A tyrosine lies on a strand of this target, an EndoU domain-containing protein from Streptomyces europaeiscabiei, with a tryptophan nearby and an aspartate-rich helix alongside. The binder is a nanobody of 121 residues, numbered sequentially along the chain rather than by an antibody scheme. All structures and outcomes here are computed, so they predict binding and do not measure it.

Target sequence: MIHGDRTGGGHKWPGQPGKTVFPRGWDTDKILDGIADVATSPNSVRTQQTGRAGALYTRNGDPSRWKVEGVVDGVNIRVIYEPATDRIVTGFPYQP

Starting nanobody: QVQLQESGGGLEQPGGSLRLSCATSGVKGGPMRMGWYRQAPGKQRELVATFHLVLPPEYADFVEGRFTISRDNAKNTVYLQMNGLRPEDTAVYYCHALTLNGRTLPFEDYWGQGTQVTVSS

Predicted starting complex, target first:
């Protein structure tokens, strides 16, 4: 969603098939602001998704990924983050 | 405009304590990383302690359990509790933050102005 995805990566209204969609009133700037807010907020729920607990890299040498979830203006946002490289991979709305 | 404001430095005796504070502003969420670095005259700036949103805190070896980093999310403030101060801890201490500048990558580094800690010999 963030890098190389200036139009919202199929998650901006009206969306693409098979993808969750941000509310119609969310323009690109609002979407990116919400993703950045969730990624950096101390209140977001962070869960390691790949690699051994606490490891920066998987056994294959790929950066471990974390799921970071929060709410912005009533929208549930999931961000995928790699701490080894401080990289936000993507962000999208989700249904809990 | 991300800004960092340090406070809490000063003069102390060996074995004494100080608490450094770093308030952040201009950040919508919060920094991904925050930490403290120090620089003594004629030396390179060196890491003291870091706080990260997903990784455990890290401390330089010279800290030897004497310093503790913590964060008050309600005040957007990070602290460095410094106990057991020694003359070799004398340095300018800088707050550091790594966060997003607006909505685009990459993360950027921000630094405070520094606060002087002096421990008498």
């Amino acid at each position: 969603m963030i890098h190389g995805d200036r139009t919202g990566g199929g998650h901006k209204w009206p969306g693409q098939p098979g993808k969750t969609v941000f509310p119609r009133g969310w323009d690109t700037d609002k979407i990116l602001d919400g993703i950045a807010d969730v990624a950096t907020s101390p209140n977001s729920v962070r869960t390691q998704q790949t690699g051994r607990a606490g490891a920066l890299y998987t056994r294959n040498g790929d950066p471990s990924r974390w799921k970071v979830e929060g709410v912005v203006d009533g929208v549930n946002i999931r961000v995928i983050y790699e701490p080894a490289t401080d990289r936000i991979v993507t962000g999208f709305p989700y249904q809990p | 405009q991300v800004q960092l404001q340090e406070s809490g430095g000063g003069l102390e005796q060996p074995g004494g304590s100080l608490r450094l504070s770093c308030a952040t502003s201009g950040v919508k969420g919060g920094p991904m990383r925050m930490g403290w670095y120090r620089q003594a005259p004629g030396k390179q700036r060196e890491l003291v302690a870091t706080f990260h949103l997903v990784l455990p805190p890290e401390y330089a070896d010279f800290v030897e359990g004497r310093f503790t980093i913590s964060r008050d999310n309600a005040k957007n403030t990070v602290y460095l509790q410094m106990n057991g101060l020694r003359p070799e801890d004398t340095a300018v201490y800088y707050c550091h933050a790594l966060t997003l500048n607006g909505r685009t990558l990459p993360f950027e580094d921000y630094w405070g102005q520094g606060t002087q800690v002096t421990v008498s010999s």

In the starting model, the nanobody's CDR2 covers target residues R46, W66, Y81 and P83, while CDR1 and CDR3 reach both the helix and the strands. Each trial makes a swap in the parent sequence, the best design up to that point, and is judged against it.

The first trial, L53I in CDR2, leaves the prediction essentially unchanged, and leucine stays. Leucine rests against the target's T40 and R46, whereas isoleucine, branched closer to the backbone, keeps only R46. The binder's H52 and N73 lose their contacts with target Y81 and P42, and its L55 gains target G54, all with little net effect.

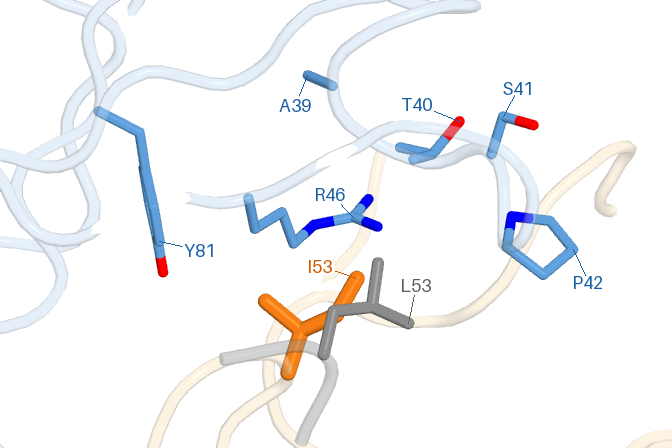
L53I near target T40 and R46, with the old side chain in gray, the new one in orange and target residues in blue. Dashes in these pictures mark polar contacts in a single prediction; the text follows the consensus of the predictions, so the two can differ.

R33Y, in CDR1, is strongly disfavored by the calculation. Arginine forms a salt bridge with target D86 and a hydrogen bond to the backbone of target P83. With tyrosine the complex cannot be modelled reliably, so one can only infer that a rigid, uncharged ring is ill suited to this acidic spot.

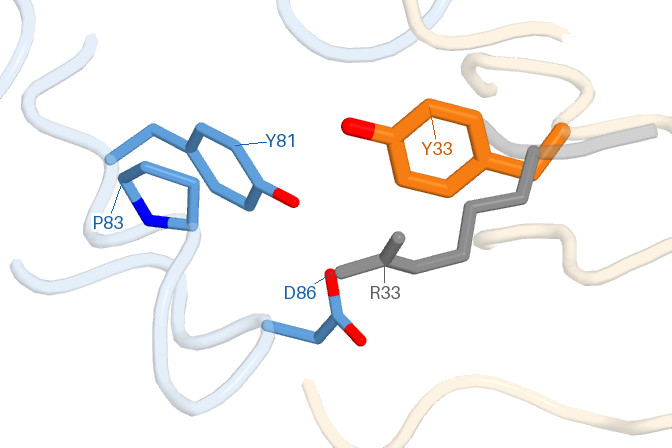
R33Y laid onto the parent's pose, beside target Y81, P83 and D86.

At the same position, R33K is favored and enters the parent sequence. Lysine keeps the positive charge but holds no lasting contact with the target, and the binder's H52 loses its hydrogen bond to target Y81. These losses do not account for the gain, though they suggest that arginine's particular bonds are dispensable.

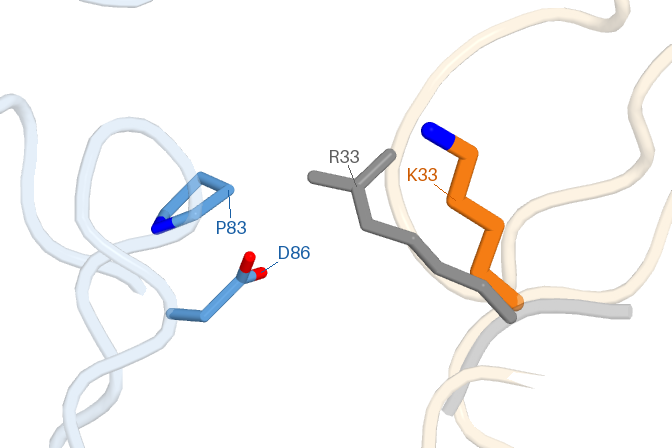
R33K with target P83 and D86.

The calculation disfavors L100V in CDR3. Leucine lies against A36 and T40 of the target helix, which the shorter valine only grazes, and the binder's R103 loses touch with target L32. A nonpolar side chain apparently needs leucine's reach to meet the helix here.

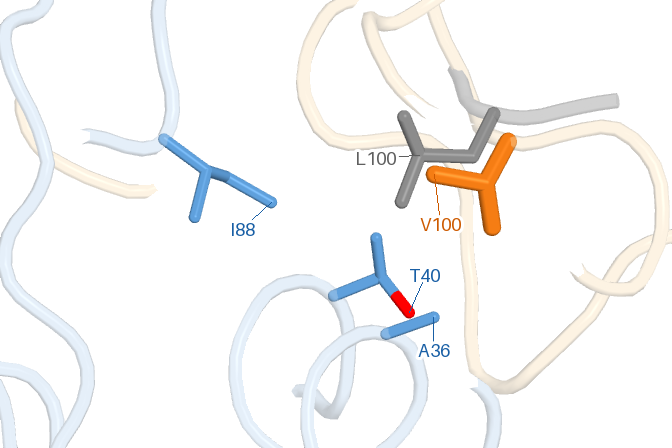
L100V with target A36, T40 and I88.

L53V is also disfavored. In the current parent, leucine spans target T40, P42 and R46, but valine reaches only R46. The binder also loses a hydrogen bond from the G30 backbone to target T40, the contact of V54 with target Y81, and the salt bridge from R103 to target D33. Since isoleucine gives up T40 at no evident cost, the smaller size and these wider losses are the likelier causes.

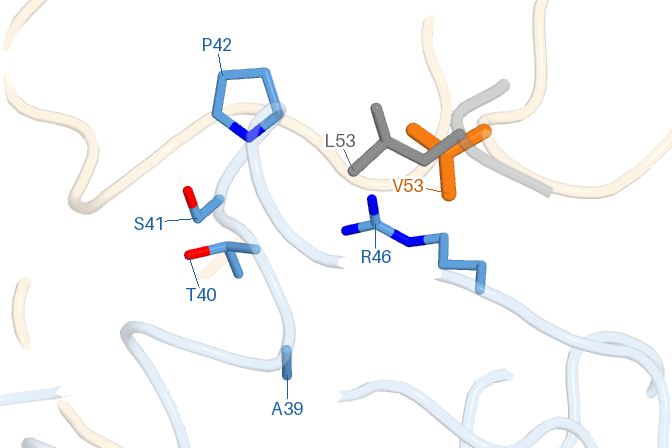
L53V with target T40, P42 and R46.

H52F, in CDR2, is heavily disfavored. Histidine sits against the target's Y81, and the phenylalanine variant yields no trustworthy placement on the target. The larger ring, which lacks histidine's hydrogen-bonding nitrogens, may fit poorly among the polar groups there.

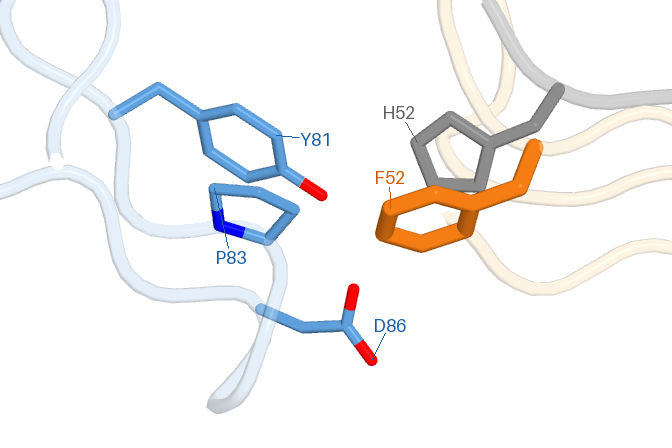
H52F laid onto the parent's pose, near target Y81, P83 and D86.

The calculation goes against V54W in the same loop. Valine nestles among target R46, W66, Y81 and P83, and tryptophan keeps all of these but P83. The neighboring binder residues L53 and L55 lose their hold on target T40, R46 and L56, as though the large ring displaces the loop. New contacts elsewhere, including a salt bridge from binder K33 to target D86, do not compensate.

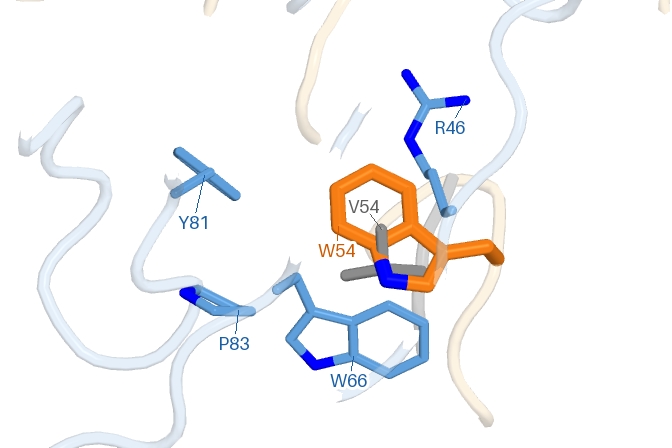
V54W among target R46, W66, Y81 and P83.

L53F is disfavored by a wide margin. Phenylalanine meets the same target residues as leucine, T40, P42 and R46, and binder K33 gains a salt bridge with target D86. The contacts leave the drop unexplained, although an aromatic ring may be too bulky for this space.

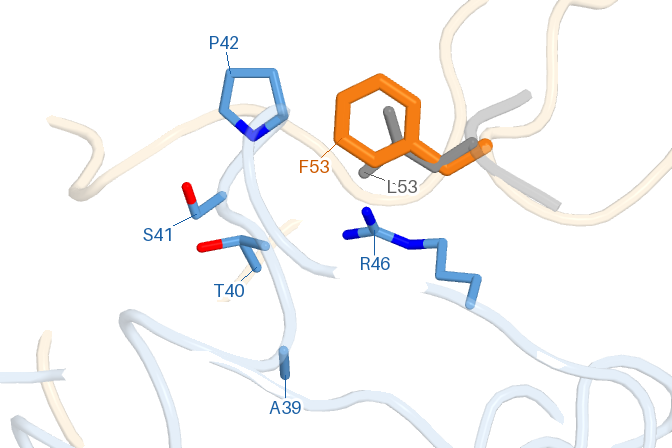
L53F with target T40, P42 and R46.

With V54F, the calculation again favors the parent sequence. Phenylalanine retains valine's partners and adds target V68, while binder M32 reaches target T40 and binder H52 hydrogen-bonds to target D86. Wider contact thus brings no predicted benefit. Taken with the tryptophan result, this suggests a recess better matched to a compact side chain.

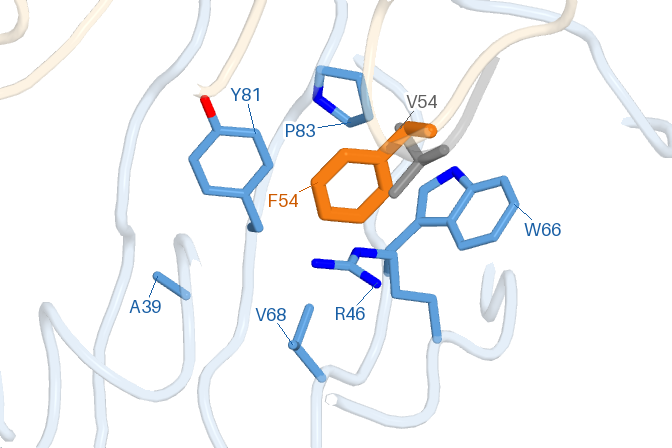
V54F among target R46, W66, V68, Y81 and P83.

G102H, in CDR3, is favored by the calculation and is carried forward. Glycine only brushes the target's A36, whereas histidine lies against A36 and D37 and hydrogen-bonds to D33 and D37. A ring that donates hydrogen bonds plausibly suits this acidic helix face. Nearby, binder L105 gains target L32 and A36 as binder R103 releases target D29 and L32. The binder's H52 regains its hydrogen bond to target Y81, and its L53 leaves target P42.

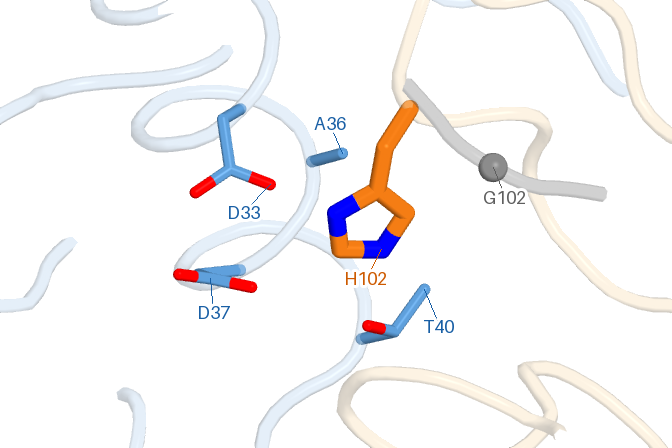
G102H with target D33, A36, D37 and T40.

P106E, also in CDR3, is favored and joins the parent sequence. Neither proline nor glutamate makes a persistent contact with the target. Around target D37, binder K28 gains a salt bridge and binder H102 loses its hydrogen bond, and K28 also lies less closely against target D33. The benefit may be indirect, perhaps because removing proline frees the loop's backbone, but the contacts do not establish a cause.

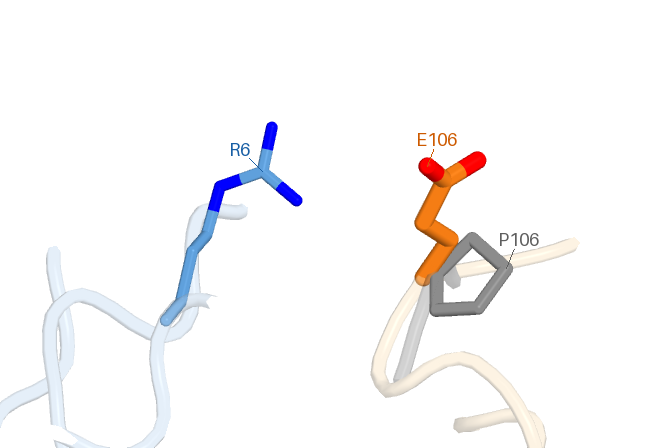
P106E with target R6.

The calculation disfavors L98A in CDR3. Leucine leans against target D86, and alanine's methyl group has no stable partner. Binder M32 picks up target A39 and binder K33 pairs with target D86, yet the lost surface contact seems to matter more.

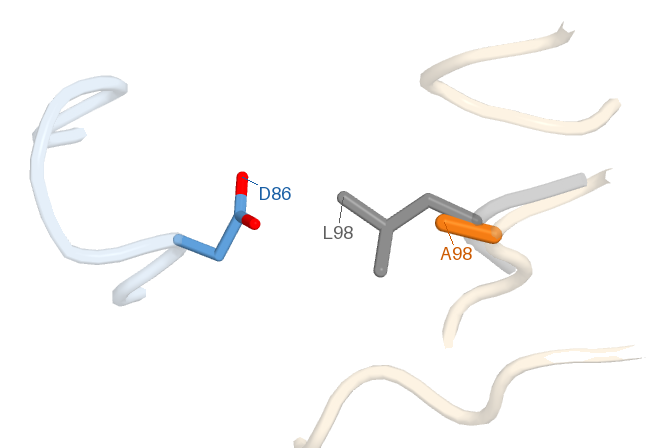
L98A with target D86.

L55I, in CDR2, is neither favored nor disfavored, so the parent sequence stands. Both isomers touch the target's L56 and P83, and binder R103 recovers its contact with target D29. This loop surface appears indifferent to where the side chain branches.

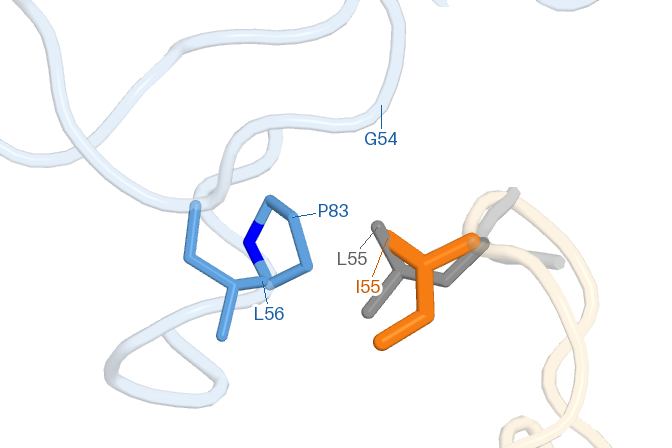
L55I with target G54, L56 and P83.

K28N, in CDR1, makes no appreciable difference and is not kept. Lysine's salt bridges with target D33 and D37 give way to a hydrogen bond from asparagine to D37, while binder R103 and L105 gain target D29 and R6, respectively. A neutral polar group seems to serve about as well as a charge, perhaps because solvent screens these ion pairs.

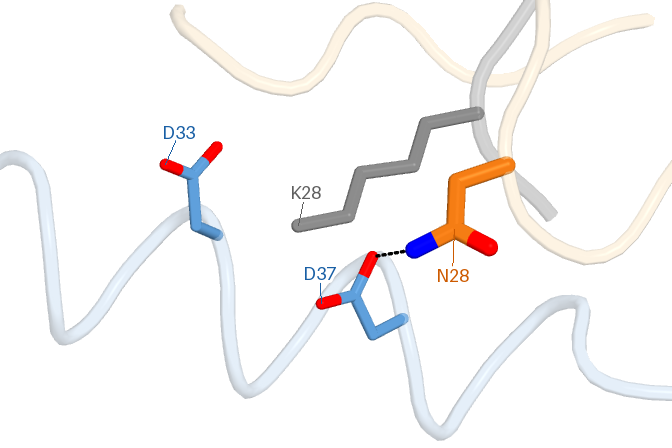
K28N with target D33 and D37.

M32L, in CDR1, is disfavored by the calculation. Both side chains contact target Y81, and the only other change is that binder F107 gains target R87. The contacts offer no clear reason, though methionine's flexible, unbranched chain may adapt better to the tyrosine.

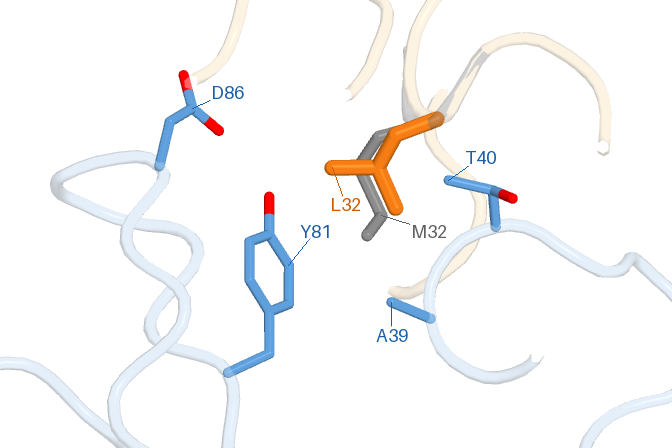
M32L with target A39, T40, Y81 and D86.

The calculation is indifferent to G30K in the same loop, and glycine remains. Glycine skims target T40, and lysine does little more than skim T40 and P42, while binder K28 loses its salt bridge to target D37. The added side chain apparently finds little to engage at this edge of the site.

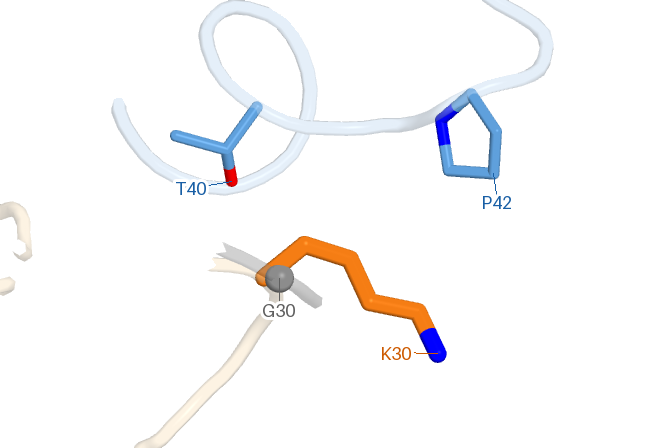
G30K with target T40 and P42.

The best design overall carries R33K+G102H+P106E. The calculation strongly favors it over the starting nanobody and models its interface with confidence.

Final nanobody: QVQLQESGGGLEQPGGSLRLSCATSGVKGGPMKMGWYRQAPGKQRELVATFHLVLPPEYADFVEGRFTISRDNAKNTVYLQMNGLRPEDTAVYYCHALTLNHRTLEFEDYWGQGTQVTVSS

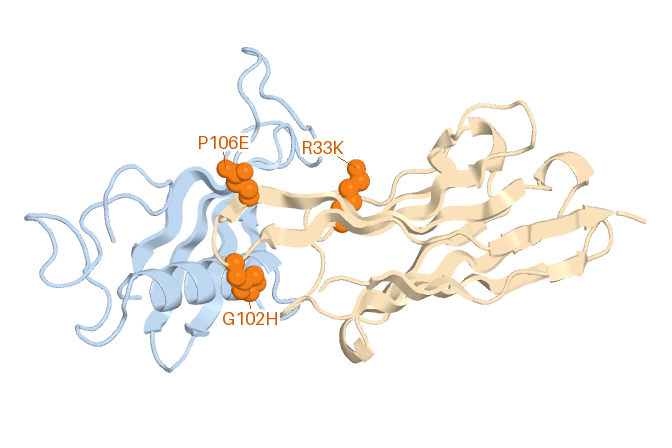
The final complex, with the target in pale blue, the binder in pale orange and side chains that differ from the start as orange spheres.

Against this target, the predictions favor a closely fitted surface around Y81, supplied by the binder's M32, H52, V54 and F107, although F107 is untested. Methionine is preferred to leucine at binder position 32, and histidine to phenylalanine at 52. The CDR2 tip is best kept aliphatic, with leucine or isoleucine at 53 and 55 and a compact valine at 54. In CDR3, leucines at 98 and 100 provide the reach to target D86 and the helix, with the untested L105 alongside, and histidine at 102 suits the helix aspartates.

The predictions also prefer lysine at binder position 33 and glutamate at 106, though neither has a steady partner, while positions 28 and 30 tolerate the alternatives tried. They argue against shortening the binder's leucines at 53, 98 or 100, and against placing tyrosine at 33, phenylalanine at 52, 53 or 54, or tryptophan at 54, even where a larger ring touches more of the target.